# Side-chain replacements in an antibody Fv directed at a DUF2147 domain-containing protein

The starting design was an antibody Fv modelled against a DUF2147 domain-containing protein from Hyphomicrobiales, with its loops lying mainly across the target's strands.

Target sequence: MRIHKTSARAALFGFATLAFACTGSALAQDVSGTWLRDTGASRVRFAKCGEAMCGMLAWLKDTNGPAKVGQRIFYDMKPSGAGKWSGSAFNPEDGKTYSGTMSLSGDILTTSGCVLGGMICRSVKWSRAN

Starting design: VH: EVQLVQSGAEVKKPGASVKVSCKASGYTFTDSIPHWVRQAPGQGLEWIGGIVVARRTAFYRRKFQGRVTMTADTSTSTVYMELSSLRSEDTAVYYCARGTDDSDTYFLYWGQGTLVTVSS VL: DVQVTQSPSSLSASVGDRVTITCRSSQSTDGPVGASYLSWYLHKPGKAPQLLIYEASKRASGVPDRFSGSGSGTDFTLTISSLQPEDFATYYCQQASLISYTFGQGTKVEIK

Predicted starting complex, target first:
Amino acid sequence: MRIHKTSARAALFGFATLAFACTGSALAQDVSGTWLRDTGASRVRFAKCGEAMCGMLAWLKDTNGPAKVGQRIFYDMKPSGAGKWSGSAFNPEDGKTYSGTMSLSGDILTTSGCVLGGMICRSVKWSRAN
Amino acid sequence: EVQLVQSGAEVKKPGASVKVSCKASGYTFTDSIPHWVRQAPGQGLEWIGGIVVARRTAFYRRKFQGRVTMTADTSTSTVYMELSSLRSEDTAVYYCARGTDDSDTYFLYWGQGTLVTVSS
Amino acid sequence: DVQVTQSPSSLSASVGDRVTITCRSSQSTDGPVGASYLSWYLHKPGKAPQLLIYEASKRASGVPDRFSGSGSGTDFTLTISSLQPEDFATYYCQQASLISYTFGQGTKVEIK
């Protein structure tokens, strides 16, 4: 239904302002890399696509279904707040494209497909898989 | 305590319309997505549609698109389902239902049901 | 639309029997976009349906532990470990995807 407002991934706020490595850290909530679905059924790899993030299926437990390895699932995921992105999501199970969101809280990535202008969403949780 | 109380039984002729109400209490009505489900005699449960109360935006099973209208009245915490161009096969018990505050993927709370009979 | 098929359509059983009912969905619950969910209900004539199991395997509050659900993807099972007299009813599975909600056709459990 709604996107959870969790505490934004707090990069520590203290006196770290002196570190050069922190100056670009608005994007340091980095979703790049490979993520394992909480059910173990799939892995998705996020990488930059232009100025956005895109996610493609990197692995599937069941290769007999409609989803295919290498298939782009998340498109044009642009920052929409601290630890949050919005864009598009393609669902291979029904062949439809939805509005997509994702949020990062610690090591848990939550992605959602949404309809009706974001009024109804269904979420999927992911953990880092390296 | 969550309660869903529906309007009474209706008898209608083919071609008419029926409007069934479902009054909610015990939860924040504006945060809810009430659904309607029916069961015709000798048949299984059939989902009809739902309404996002906060935006008064309804969504329907394709089979009912064009014949069903769902509305909500936040001042009375009541949802309505109107089914038009009634046919004999629309004879059924109609239920309103909802999930929980956390999920609308299953139906935990149900109204008592409203029998709608369509006969000549 | 998602199709949901139950098996069997009916069965006869005695008190104390173990009963299993299967549900197959045309759309996997394990898809990578927008999780979908499977639930189970009990329905008796003249009464509203009662939720038994949600999210494939979680018992609703107040549901006895003789009811259990299992399965993932497209194939799911409801098990009643020891049938009681109050369990003679029709059972439905139901899949929810984004805005598609589909019940199976039902399984009537009758006294032998």

Residues are numbered sequentially along each chain, not by an antibody scheme. Light-chain CDR-L1 reached target R37, F74 and A89 to E93, while CDR-L3 lay along the strand bearing target R122. Heavy-chain D104 formed a salt bridge with that arginine, and CDR-H2 covered the hydrophobic target residues L116, M119 and I120.

All structures and binding effects described here were predicted computationally, and none was measured. Each step was made on, and compared with, the best design so far, termed the reference.

## Light-chain L98D

Put simply, L98D was predicted to make the Fv hold the target far less tightly. In CDR-L3, the leucine had rested against target Y98, V115, C121 and R122, with a backbone hydrogen bond to R122. The variant could not be placed reliably, plausibly because a carboxylate is costly to bury on this largely nonpolar surface.

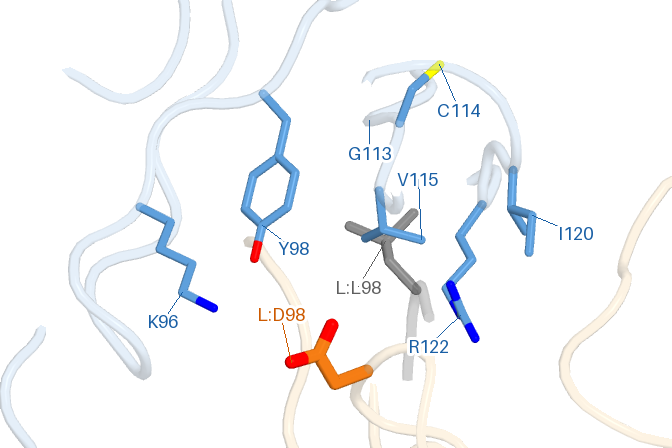
Light-chain L98D, with the old side chain in gray, the new in orange, and target residues including Y98, V115 and R122 in blue. In every panel, a dashed line is a polar contact in that particular model; the text follows the consensus of the predictions, so the two can differ.

## Light-chain D30P

The D30P variant's predicted affinity fell sharply. In CDR-L1, the aspartate had touched target A41 and made a backbone hydrogen bond to target R37. Proline instead met target S42, L60 and E93 in a shifted pose, and light-chain S28 lost its bond to E93. The rigid ring may have forced an unfavorable loop shape.

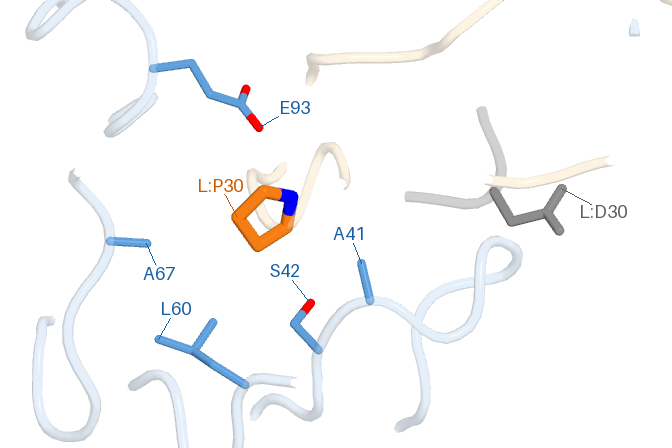
Light-chain D30P near target A41, S42 and E93, with the old binder laid onto the new pose.

## Light-chain L98R

When L98R was introduced, the modelled complex was far weaker. As with aspartate, no dependable pose emerged to replace the leucine's fit against target Y98 and V115. That opposite charges fared alike suggested a need for nonpolar character here.

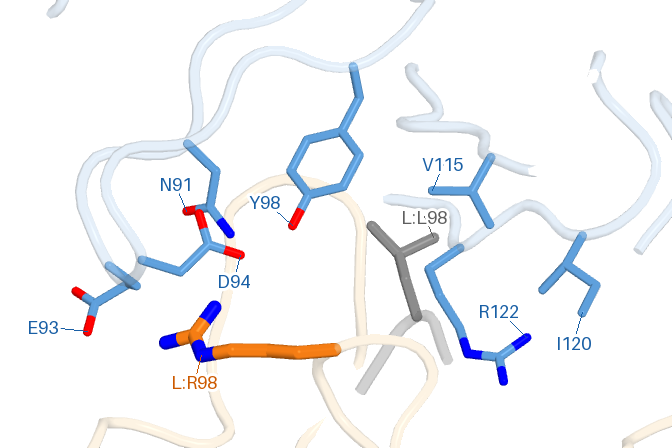
Light-chain L98R laid onto the earlier design's pose, near target E93, Y98 and V115.

## Heavy-chain D104N and light-chain V33L

Together, D104N and V33L were roughly binding-neutral in the prediction and were not retained. Heavy-chain N104 exchanged the salt bridge with target R122 for a hydrogen bond. Light-chain L33 stayed against target F74, A89 and N91, leaving I73 and F90 but reaching G113. Both conservative replacements appeared tolerable, although opposing effects could have cancelled.

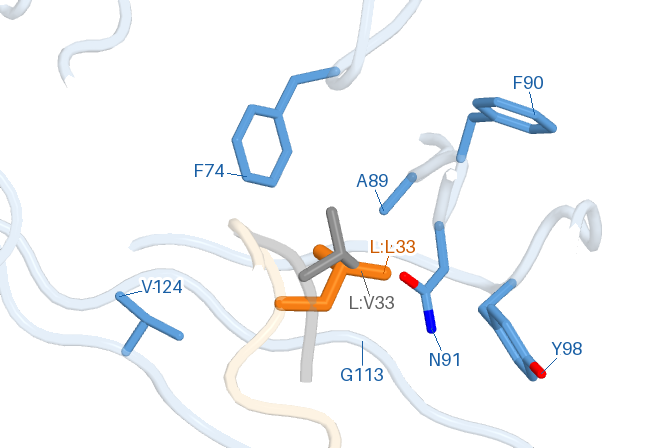
Light-chain V33L among target F74, A89, N91 and G113.

## Light-chain P32R

In comparison to the reference, the Fv carrying P32R showed essentially no change in computed affinity. Proline had contacted target L57 and P92, whereas arginine lay against S42, L57 and W126 and formed a salt bridge with E93. Light-chain V33 gained a backbone bond with target G113 but left F74, and light-chain S28 lost its bond to target E93. These exchanges may have balanced, and the reference stood.

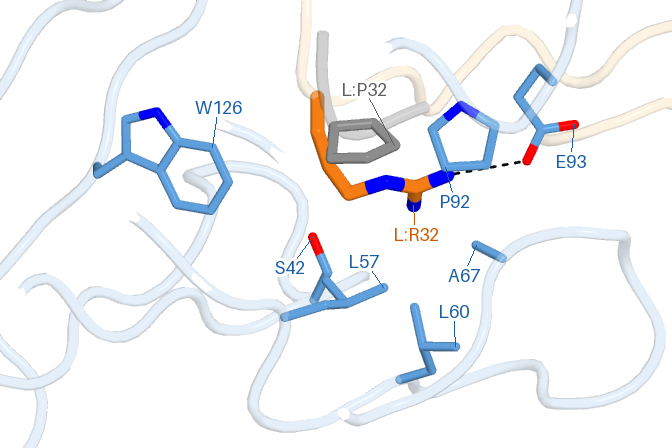
Light-chain P32R beside target S42, L57, E93 and W126.

## Light-chain G34F

Versus the reference, G34F was predicted to bind better, and it was carried forward. Glycine had only grazed the target, whereas the phenyl ring settled against target A89, N91, Y98 and G113. The pose shifted, moving light-chain P32 from target L57 and P92 to S42, L60 and E93. The ring probably helped by covering surface that glycine had left unused.

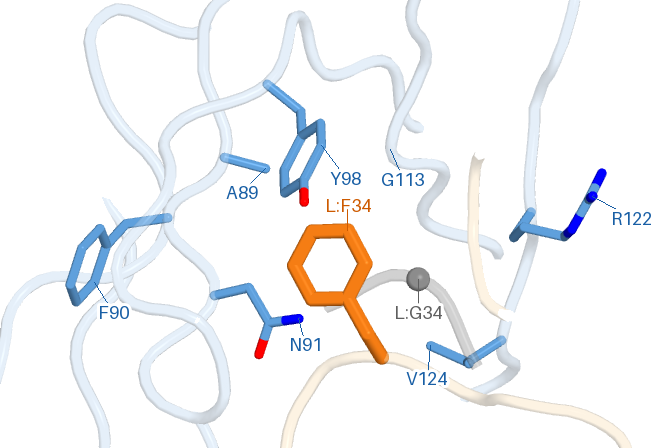
Light-chain G34F near target A89, N91, Y98 and G113.

## Light-chain P32L and A35S

P32L and A35S together made the Fv grip the target more tightly in the model, and both joined the reference. Light-chain L32 traded proline's contacts for the nonpolar target residues L57, I73 and P92, which suit an aliphatic side chain. Where alanine had made only marginal contact, light-chain S35 hydrogen-bonded to target R37 and the S123 backbone. Light-chain V33 also gained a backbone bond with target G113. This step alone could not apportion the credit.

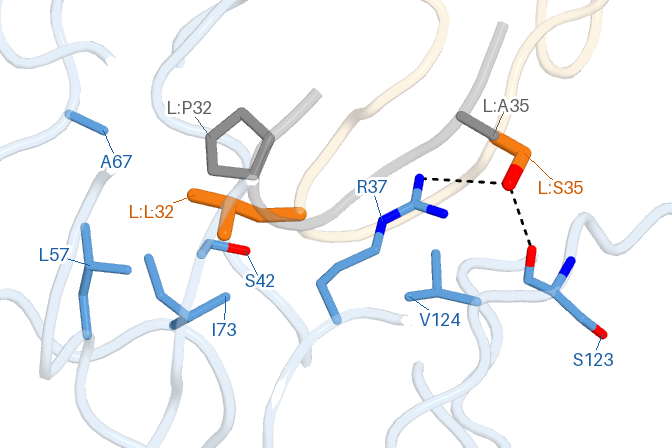
Light-chain P32L and A35S with target R37, L57, I73 and S123.

## Heavy-chain R55I and light-chain S35L

The expected affinity of the variant combining R55I and S35L decreased. Heavy-chain I55 touched target M119, as arginine had. Light-chain L35 leaned on target V124 but could not supply serine's hydrogen bonds. Although light-chain D30 gained a salt bridge with target R37, heavy-chain T57 left target L116 and M119, and the backbone bond to target G113 disappeared. Either replacement could have been responsible.

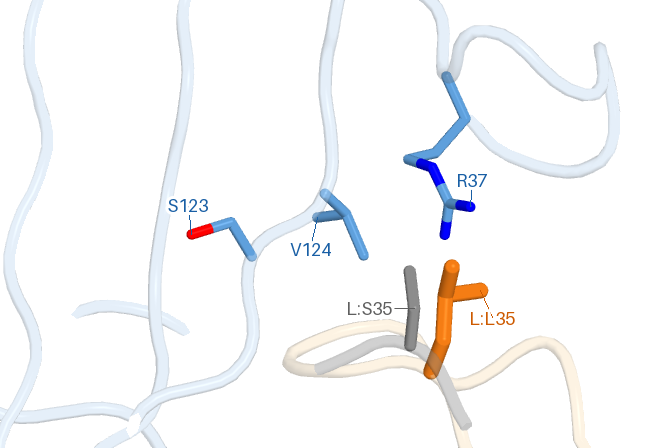
Light-chain S35L beside target R37, S123 and V124.

## Light-chain V33Y

When V33Y was introduced, the predicted complex was much weaker. Valine had touched target A89 and N91 and paired its backbone with G113. Tyrosine spread further, onto target I73, F74, F90 and Y98, and hydrogen-bonded to the A89 and N91 backbones instead of G113. These richer contacts did not explain the loss, though the ring may have been too bulky beside light-chain F34.

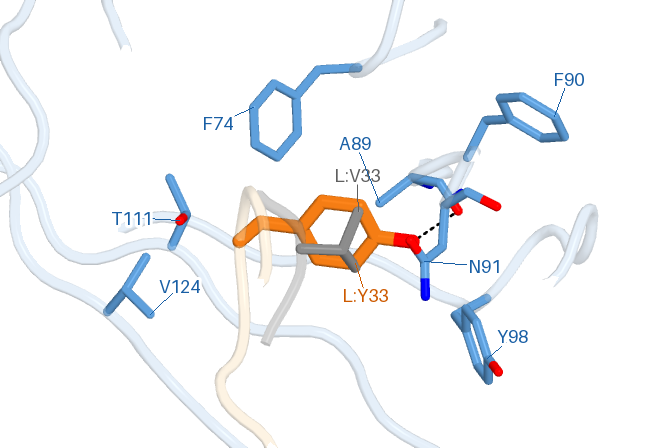
Light-chain V33Y among target F74, A89, N91 and Y98.

## Light-chain S28R and D30S

S28R with D30S was a large loss for modelled binding. Light-chain S28 had scarcely reached target E93; arginine contacted it and formed a salt bridge with target D62. Light-chain S30, however, gave up aspartate's contact with target T39 and only brushed R37, and hydrogen bonds to the target G113 and S123 backbones vanished. Alongside D30P, this suggested that the aspartate supported the loop, although S28R could also have been at fault.

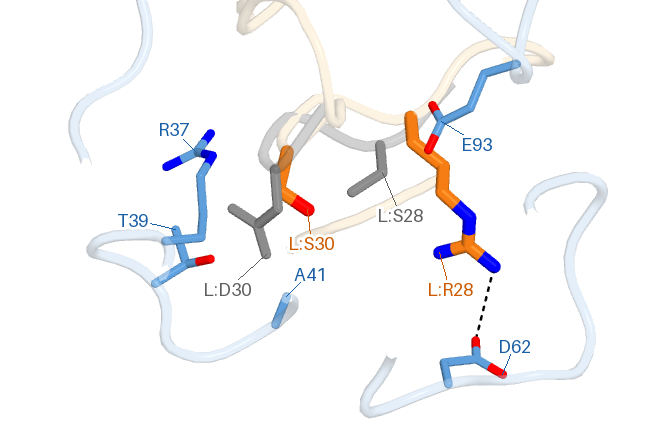
Light-chain S28R and D30S near target R37, T39, D62 and E93.

## Light-chain L98V

Compared with the reference, the Fv carrying L98V showed a loss of predicted affinity. Leucine had spanned target Y98, G113, V115 and I120 to R122. In a shifted pose, valine retained only V115 and R122, without the backbone bond to the latter. Nonpolar character was apparently insufficient without leucine's reach.

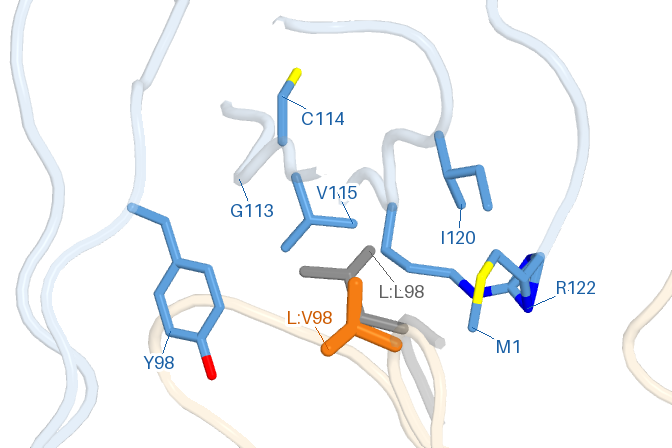
Light-chain L98V near target Y98, V115, I120 and R122.

## Light-chain S35Q

S35Q was computed to bind about as well as the reference and was not adopted. Glutamine kept serine's hydrogen bond to target R37 but not that to the S123 backbone, which therefore seemed dispensable.

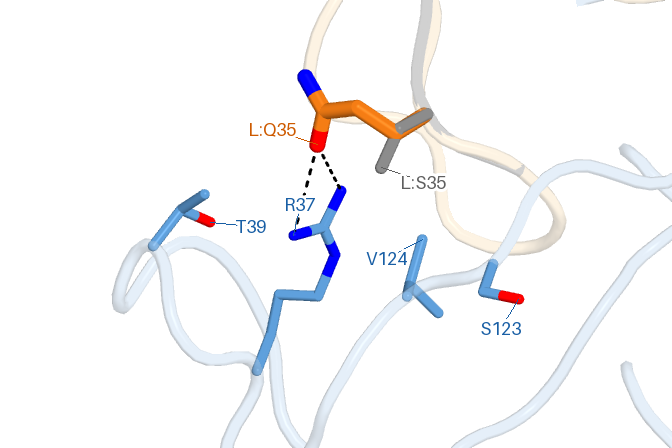
Light-chain S35Q beside target R37, T39 and S123.

## Light-chain S36Q

Put simply, S36Q tightened predicted binding, and the variant became the reference. Neither serine nor glutamine touched the target consistently from this CDR-L1 position. Elsewhere, light-chain Q27 gained contact with target E93, while heavy-chain T105 left target R122 and light-chain L98 left target I120. These changes did not account for the gain, which may have arisen through loop conformation.

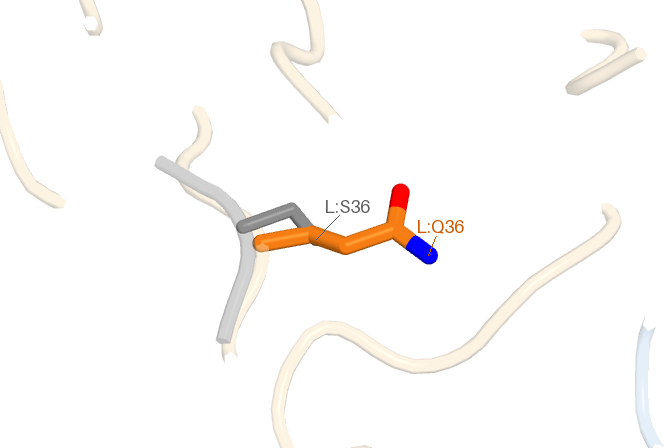
Light-chain S36Q, with no target residue close enough to be drawn.

## Light-chain S35A

The S35A variant's predicted affinity was approximately maintained, and the reference kept serine. Alanine lost the hydrogen bonds to target R37 and S123 and merely skimmed that surface. This reversion suggested that P32L had supplied most of the earlier paired gain, although S36Q had since changed the background.

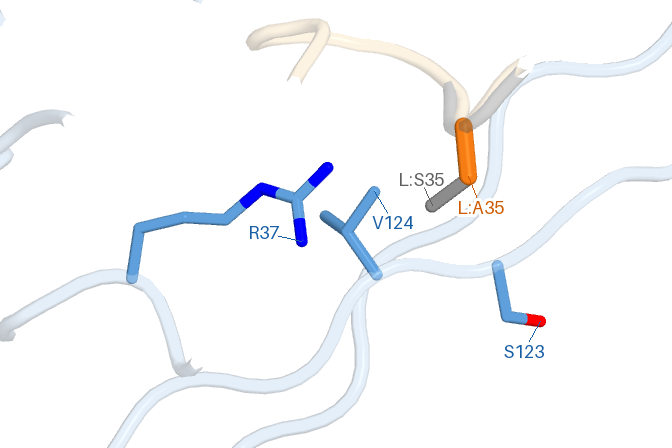
Light-chain S35A beside target R37, S123 and V124.

## The design with light-chain P32L, G34F, A35S and S36Q

The best design overall differed from the start only in CDR-L1. It was predicted to bind far better, with a confidently modelled interface.

Final design: VH: EVQLVQSGAEVKKPGASVKVSCKASGYTFTDSIPHWVRQAPGQGLEWIGGIVVARRTAFYRRKFQGRVTMTADTSTSTVYMELSSLRSEDTAVYYCARGTDDSDTYFLYWGQGTLVTVSS VL: DVQVTQSPSSLSASVGDRVTITCRSSQSTDGLVFSQYLSWYLHKPGKAPQLLIYEASKRASGVPDRFSGSGSGTDFTLTISSLQPEDFATYYCQQASLISYTFGQGTKVEIK

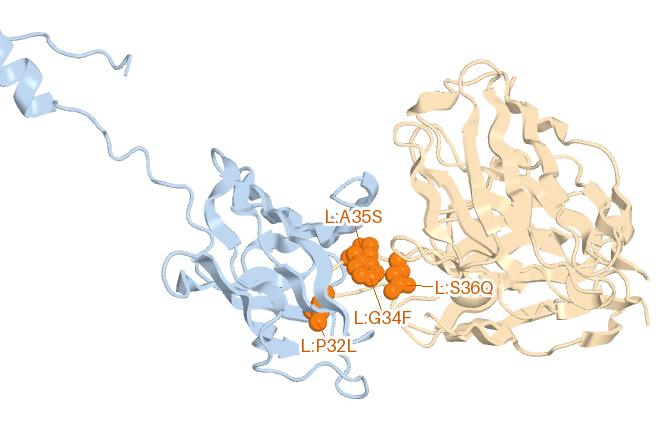
The final complex, with the target in pale blue, the binder in pale orange, and side chains that differ from the start as orange spheres.

The predictions favored a binder anchored around target R122, with light-chain L98 on the adjacent nonpolar surface and heavy-chain CDR-H2 over target L116, M119 and I120. Heavy-chain D104 and light-chain Y101 supplied polar partners for R122, though the salt bridge did not appear essential. In light-chain CDR-L1, the preferred pattern was aspartate at 30, leucine at 32, a modest aliphatic residue at 33, phenylalanine at 34 against target Y98, and glutamine at 36. Position 35 accepted serine, glutamine or alanine.

On the light chain, the predictions argued against charging or shortening L98, placing tyrosine at 33 and, less certainly, replacing D30. Added salt bridges and hydrogen bonds were no guarantee of better predicted binding, and well-fitted nonpolar side chains appeared to matter more.